The binder covers a surface made mostly of loops, where exposed hydrophobic side chains lie among charged ones. This surface belongs to the anaerobic ribonucleoside-triphosphate reductase-activating protein of Proteiniclasticum, and the 66-residue minibinder meets it with its first and third helices. All structures and binding outcomes here are computed predictions, with no affinity measurements behind them.

Target sequence: MSDRLSQNYRLKTDSDEKMIRISGIIEESIVDGPGLRFVVFTQGCVHNCKGCHNPETHSVEGGKLIGTSEIVNAYKNSGAAGITISGGEPFLQGEVLAFLGEEIHKLGGNVITYTGYTHEELLKLQMKTPSVKKLLQETDLLVDGPFIMDERTLDRPFIGSANQKIISLSKKGDSLLHLIRA

Starting binder: MTRTEQAQRLFLKLHRAIRANDEEEFEEAYDEAMDFLDKQKDSGDSKRFNRYKRALIKLHYRFFRR

Predicted structure:
Amino acid sequence: MSDRLSQNYRLKTDSDEKMIRISGIIEESIVDGPGLRFVVFTQGCVHNCKGCHNPETHSVEGGKLIGTSEIVNAYKNSGAAGITISGGEPFLQGEVLAFLGEEIHKLGGNVITYTGYTHEELLKLQMKTPSVKKLLQETDLLVDGPFIMDERTLDRPFIGSANQKIISLSKKGDSLLHLIRA
Amino acid sequence: MTRTEQAQRLFLKLHRAIRANDEEEFEEAYDEAMDFLDKQKDSGDSKRFNRYKRALIKLHYRFFRR
Repeated sequence: MSDRLSQNYRLKTDSDEKMIRISGIIEESIVDGPGLRFVVFTQGCVHNCKGCHNPETHSVEGGKLIGTSEIVNAYKNSGAAGITISGGEPFLQGEVLAFLGEEIHKLGGNVITYTGYTHEELLKLQMKTPSVKKLLQETDLLVDGPFIMDERTLDRPFIGSANQKIISLSKKGDSLLHLIRA
Repeated sequence: MTRTEQAQRLFLKLHRAIRANDEEEFEEAYDEAMDFLDKQKDSGDSKRFNRYKRALIKLHYRFFRR
């Protein structure tokens, strides 16, 4: 994989690549959303949450770059019902992740996005930052809010602390929310 | 309740155990989920439940090797 990608990307780098900085991928997860999920853990975070579950994702210069086409191909082979975008802070890479989300939707999949921002914060940010708006538009189910250790809870699925909310942003999001609450 | 909804409820127990970082709770949830999934081997939609089973096995490995 890497040697062939190196050869191919000598011909394509810096001109038309849609690359995502990631810390990792889980192709078949049953704990990152309802059903089977393809999970992309993004690299880079600005939230500095005490007790963060993914501290290795905080550096904006860590991780590795991967092309969206490679992710889409792996997703096709995974059997997952959709993609979950998590890790550090996805909204730092909103443009390329929105493109990925659009590609997943073309394949009939759905998109769950985890963020350390609140939904209210994102609605304000999107007015000045087009990439935030684009990723929100491609997100079907949003899991918002920073992890807060003093509000840690085990009573609600897919959140770590009581301040976090699960918000449907689309008809596909409504279906996902129904599965969580069923 | 559908078999998919039953699987989802079992997976939520695993998710809770992971967040609690509770090995005993995780093993109990893992055994319950695996027992359910093994019973689906002769049913329709076996390909989906085999994928669930593979994901569950990988999850067990990750939980104890993290």

## Position 4

What happens on changing threonine 4 to glutamate, early in the binder's first helix?

Result: Predicted binding is much stronger, and the substitution is kept. Thr4 has no steady target contact, while Glu4 grazes target Gly35, and binder Tyr52 now also rests against that glycine. These small changes do not readily explain so large a gain.

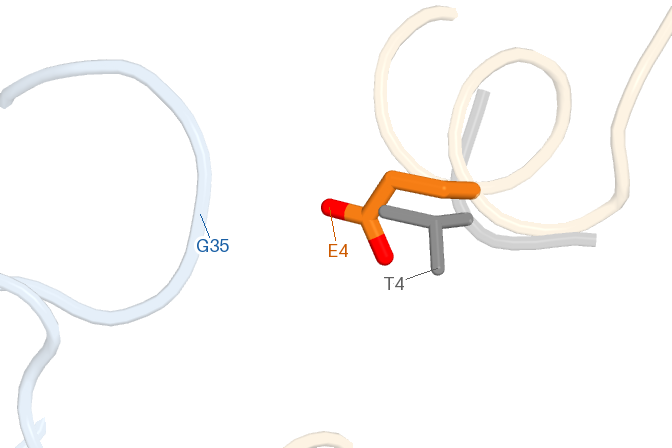
Threonine 4 to glutamate near target Gly35, with the old side chain gray, the new one orange and target residues blue. Throughout, dashed lines are the polar contacts of just the one model drawn; the text follows the consensus of the predictions, so the two can differ.

## Position 55

How does alanine 55 to valine fare in the binder's third helix?

Result: It is predicted to be very damaging, so alanine stays. Valine retains the contact with target Glu28 and adds target Ile30, but binder Tyr52 loses target Gly35 and Leu36, and binder Ile18 loses target Val31. The branched side chain may wedge the surfaces apart.

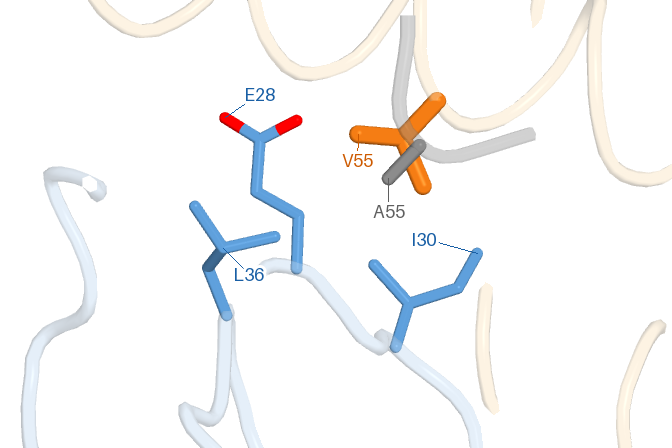
Alanine 55 to valine, with target Glu28, Ile30 and Leu36.

## Position 14

Does changing binder leucine 14 to isoleucine, its isomer, matter?

Result: The variant underperforms in silico and is dropped. Leucine brushes target Ile30 and Val31, whereas isoleucine brushes only Val31, which also loses its contact with binder Ile18. Branching nearer the backbone may disturb the local helix packing.

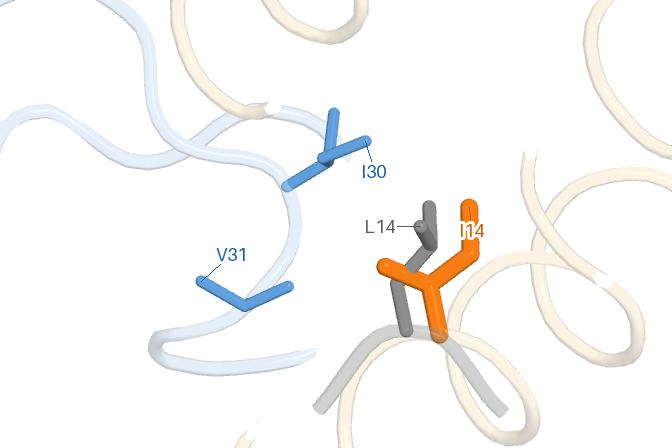
Leucine 14 to isoleucine, with target Ile30 and Val31.

## Positions 8 and 14

What if the binder combines glutamine 8 to isoleucine with leucine 14 to tyrosine?

Result: Predicted binding is much weaker, and neither substitution is kept. Ile8 lies against target Pro34, Gly35 and Leu179 but cannot make glutamine's hydrogen bond to the Gly35 backbone. Tyr14 gives up leucine's light contacts.

Elsewhere, binder Glu5 and Arg51 gain contacts, while binder Arg16 loses target Leu154 and Asp155, and binder Ile18 loses target Val31. Either substitution, or both, could be responsible.

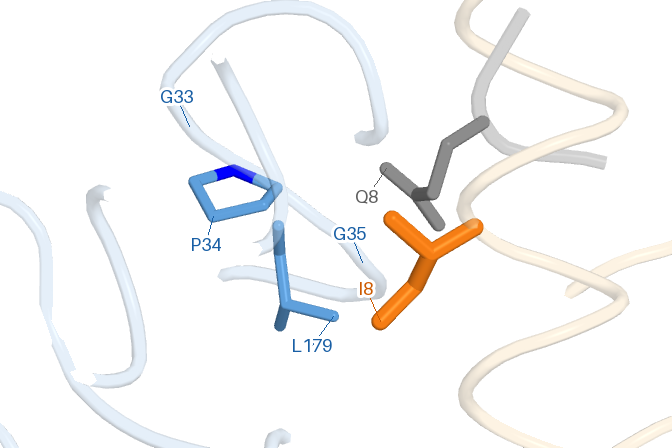
Glutamine 8 to isoleucine, with target Gly33, Pro34, Gly35 and Leu179.

## Position 8

What about binder glutamine 8 to arginine, on its own?

Result: This is expected to hurt greatly, so glutamine remains. Arginine only skims target Pro34, Gly35 and Leu179. The backbone hydrogen bond disappears, as does the contact between binder Tyr52 and target Gly35. Both replacements for Gln8 lose that bond, which suggests that its amide suits this loop.

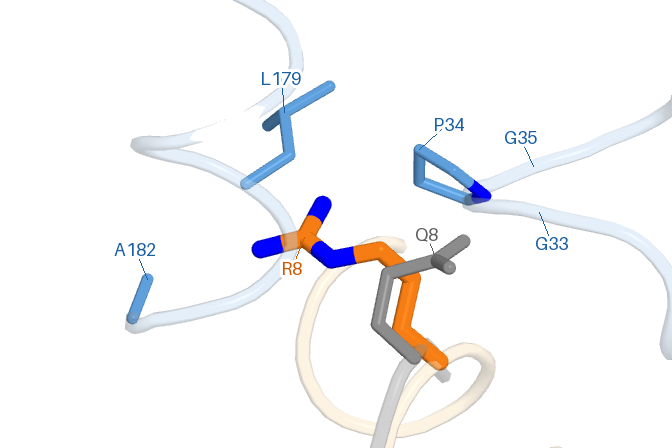
Glutamine 8 to arginine, with target Gly33, Pro34, Gly35, Leu179 and Ala182.

## Position 11

What follows from phenylalanine 11 to isoleucine, midway along the binder's first helix?

Result: The substitution is predicted to be very harmful and is discarded. Phe11 sits against target Ile30, and a smaller side chain may cover it poorly. The variant cannot be placed reliably on the target, however, so its contacts are unknown.

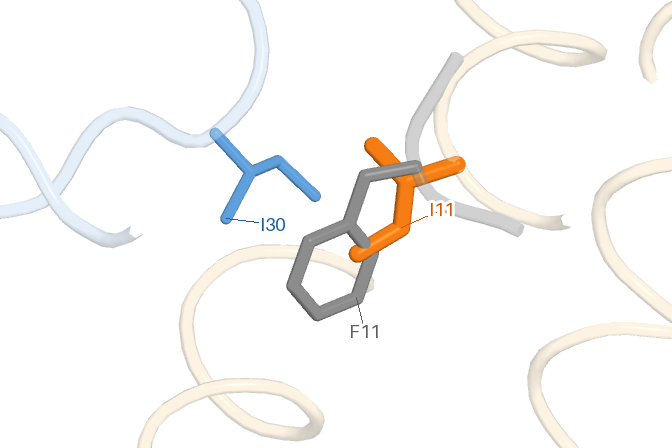
Phenylalanine 11 to isoleucine, with target Ile30.

## Position 52

How does the binder respond to tyrosine 52 to histidine in its third helix?

Result: It underperforms by a wide margin in silico, and tyrosine is retained. Tyr52 covers target Gly35 and Leu36, a job that a smaller, more polar ring may do badly. This is tentative, because the variant's modelled position on the target is uncertain.

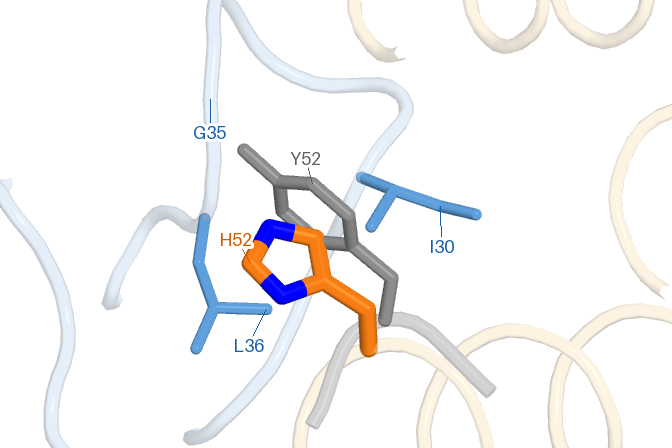
Tyrosine 52 to histidine, with target Ile30, Gly35 and Leu36.

## Position 51

Next door on the binder, what does arginine 51 to histidine do?

Result: Predicted binding is weaker, so arginine stays. Histidine preserves the contacts with target Leu36 and Gly79 and adds hydrogen bonds to target Glu28 and the backbone of target Ser78. However, binder Lys58 loses its salt bridge to that glutamate, which may cost more than the new bonds provide.

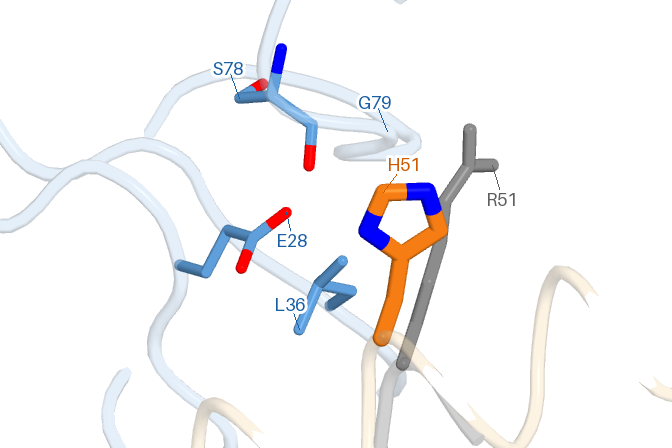
Arginine 51 to histidine, with target Glu28, Leu36, Ser78 and Gly79.

## Position 16

What is the effect of arginine 16 to alanine in the binder's first helix?

Result: It is predicted to be damaging and is not kept. Arginine leans on target Leu154 and forms a salt bridge with target Asp155, while alanine scarcely reaches the leucine. Both length and positive charge probably count here.

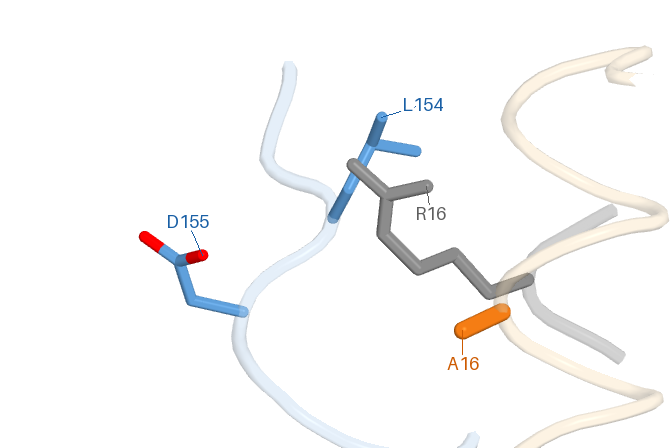
Arginine 16 to alanine, with target Leu154 and Asp155.

## Position 15

How does the neighbouring binder substitution, histidine 15 to tryptophan, fare?

Result: This variant outperforms the best design so far in silico and takes its place. Histidine contacts target Val31 and Phe158. Tryptophan keeps these and extends to target Arg156, Pro157 and Ile159, so its broad ring plausibly fills a largely nonpolar space between the loops.

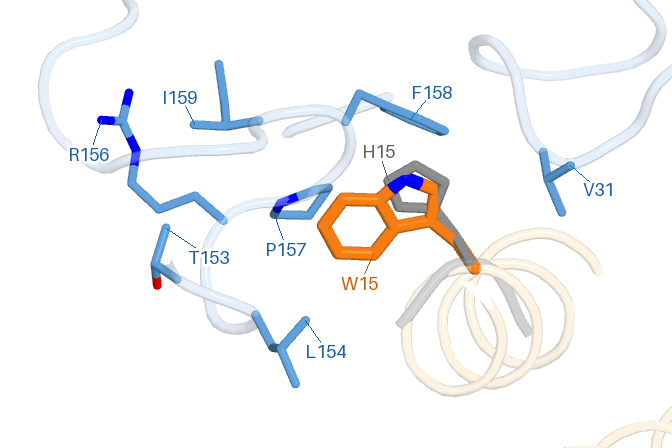
Histidine 15 to tryptophan, with target residues including Val31, Arg156, Pro157, Phe158 and Ile159.

## Position 61

What happens with tyrosine 61 to lysine, late in the binder's third helix?

Result: The substitution is predicted to be harmless but brings no clear gain, so tyrosine stays. Neither side chain steadily contacts the target. A hydrogen bond appears between binder Glu5 and target His178, without evident benefit.

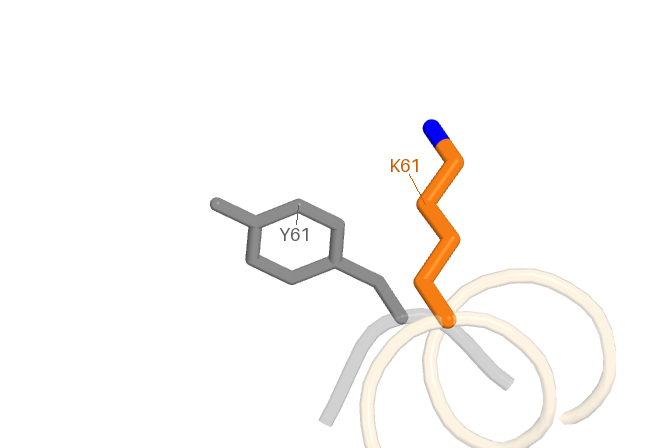
Tyrosine 61 to lysine, with no target residue near enough to draw.

## Position 9

Does arginine 9 to lysine in the binder's first helix make a difference?

Result: Predicted binding is about the same, and arginine is retained. Arg9 has no steady target partner in this design, and lysine only grazes target Ala182. The swap conserves charge at the rim of the interface, which may explain the even outcome.

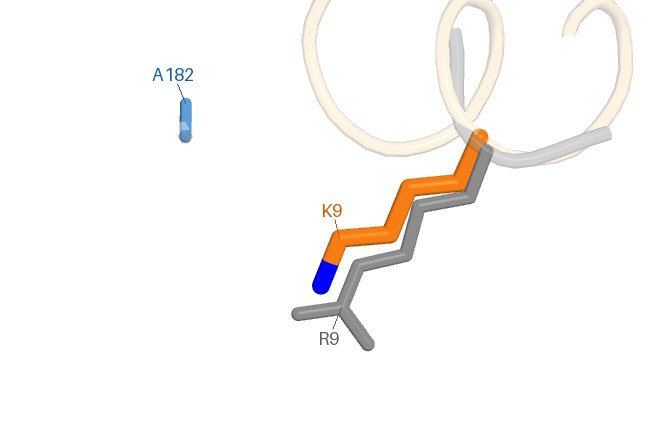
Arginine 9 to lysine, with target Ala182.

## Positions 12 and 23

What comes of pairing leucine 12 to isoleucine with glutamate 23 to aspartate in the binder?

Result: The pair is predicted to be advantageous, and both are carried forward. Ile12 meets target Pro157 and Phe158, as leucine does. Position 23, in the second helix, has no steady target contact either way. Binder Arg9 gains a hydrogen bond to the backbone of target Ala182, which may contribute, but neither substitution can be credited alone.

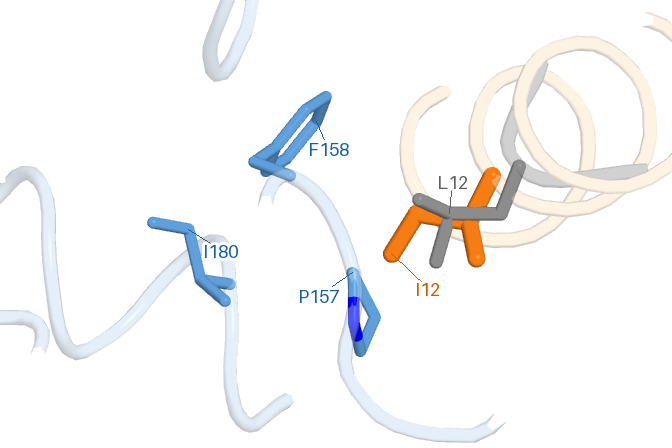
Leucine 12 to isoleucine, with target Pro157, Phe158 and Ile180.

## Position 11 revisited

How does binder phenylalanine 11 to methionine compare with the best design so far?

Result: Predicted binding is far weaker, so phenylalanine stays. Methionine still touches target Ile30, so contacts alone do not explain the loss. Since isoleucine also fares badly, the ring's size and flat shape probably matter beyond hydrophobicity.

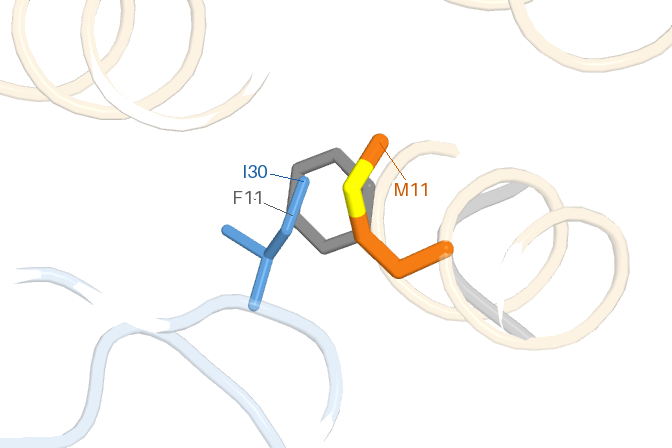
Phenylalanine 11 to methionine, with target Ile30.

## Position 19

What does arginine 19 to glutamine do near the end of the binder's first helix?

Result: It is predicted to be tolerated, with no clear gain, and is not adopted. Both residues contact target Leu154 and hydrogen-bond through their backbone to target Arg152. Glutamine removes a positive charge close to that target arginine but loses a hydrogen bond to the backbone of target Ile159. The effects may cancel.

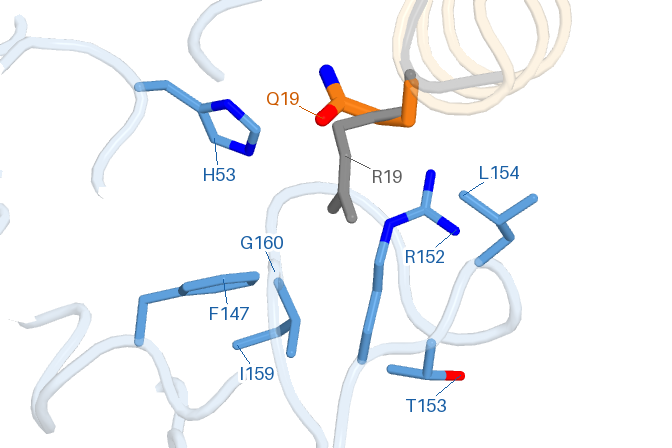
Arginine 19 to glutamine, with target residues including Arg152, Leu154 and Ile159.

## The design and its lessons

The best design overall carries threonine 4 to glutamate, leucine 12 to isoleucine, histidine 15 to tryptophan and glutamate 23 to aspartate. Its predicted binding is much stronger than the starting binder's. The interface is modelled with confidence, and binder Glu4 now rests against target Leu179.

Final binder: MTREEQAQRLFIKLWRAIRANDDEEFEEAYDEAMDFLDKQKDSGDSKRFNRYKRALIKLHYRFFRR

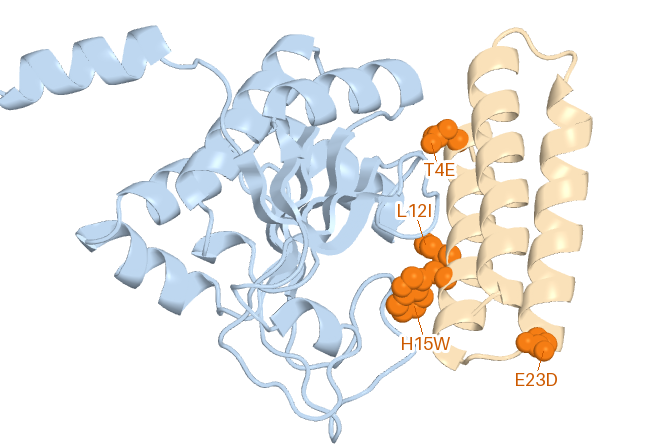
The whole final complex, with the target pale blue, the binder pale orange and side chains that differ from the start as orange spheres.

On the binder's first helix, the predictions favor a hydrophobic core: phenylalanine at 11 against target Ile30, a branched aliphatic residue at 12 against target Pro157 and Phe158, and tryptophan at 15 spanning target Val31 and that same loop. Around it, they favor glutamate at 4, glutamine at 8 for the backbone of target Gly35, and arginine at 16 for target Leu154 and Asp155.

On the third helix, they favor arginine at 51 and tyrosine at 52 over target Leu36, a small residue at 55, and an intact salt bridge from binder Lys58 to target Glu28. Binder positions 9, 19 and 61 accept the substitutions tried.

The predictions argue against removing the ring at 11, placing beta-branched residues at 14 or 55, shortening 16, 51 or 52, and gaining new contacts at the expense of established hydrogen bonds and salt bridges.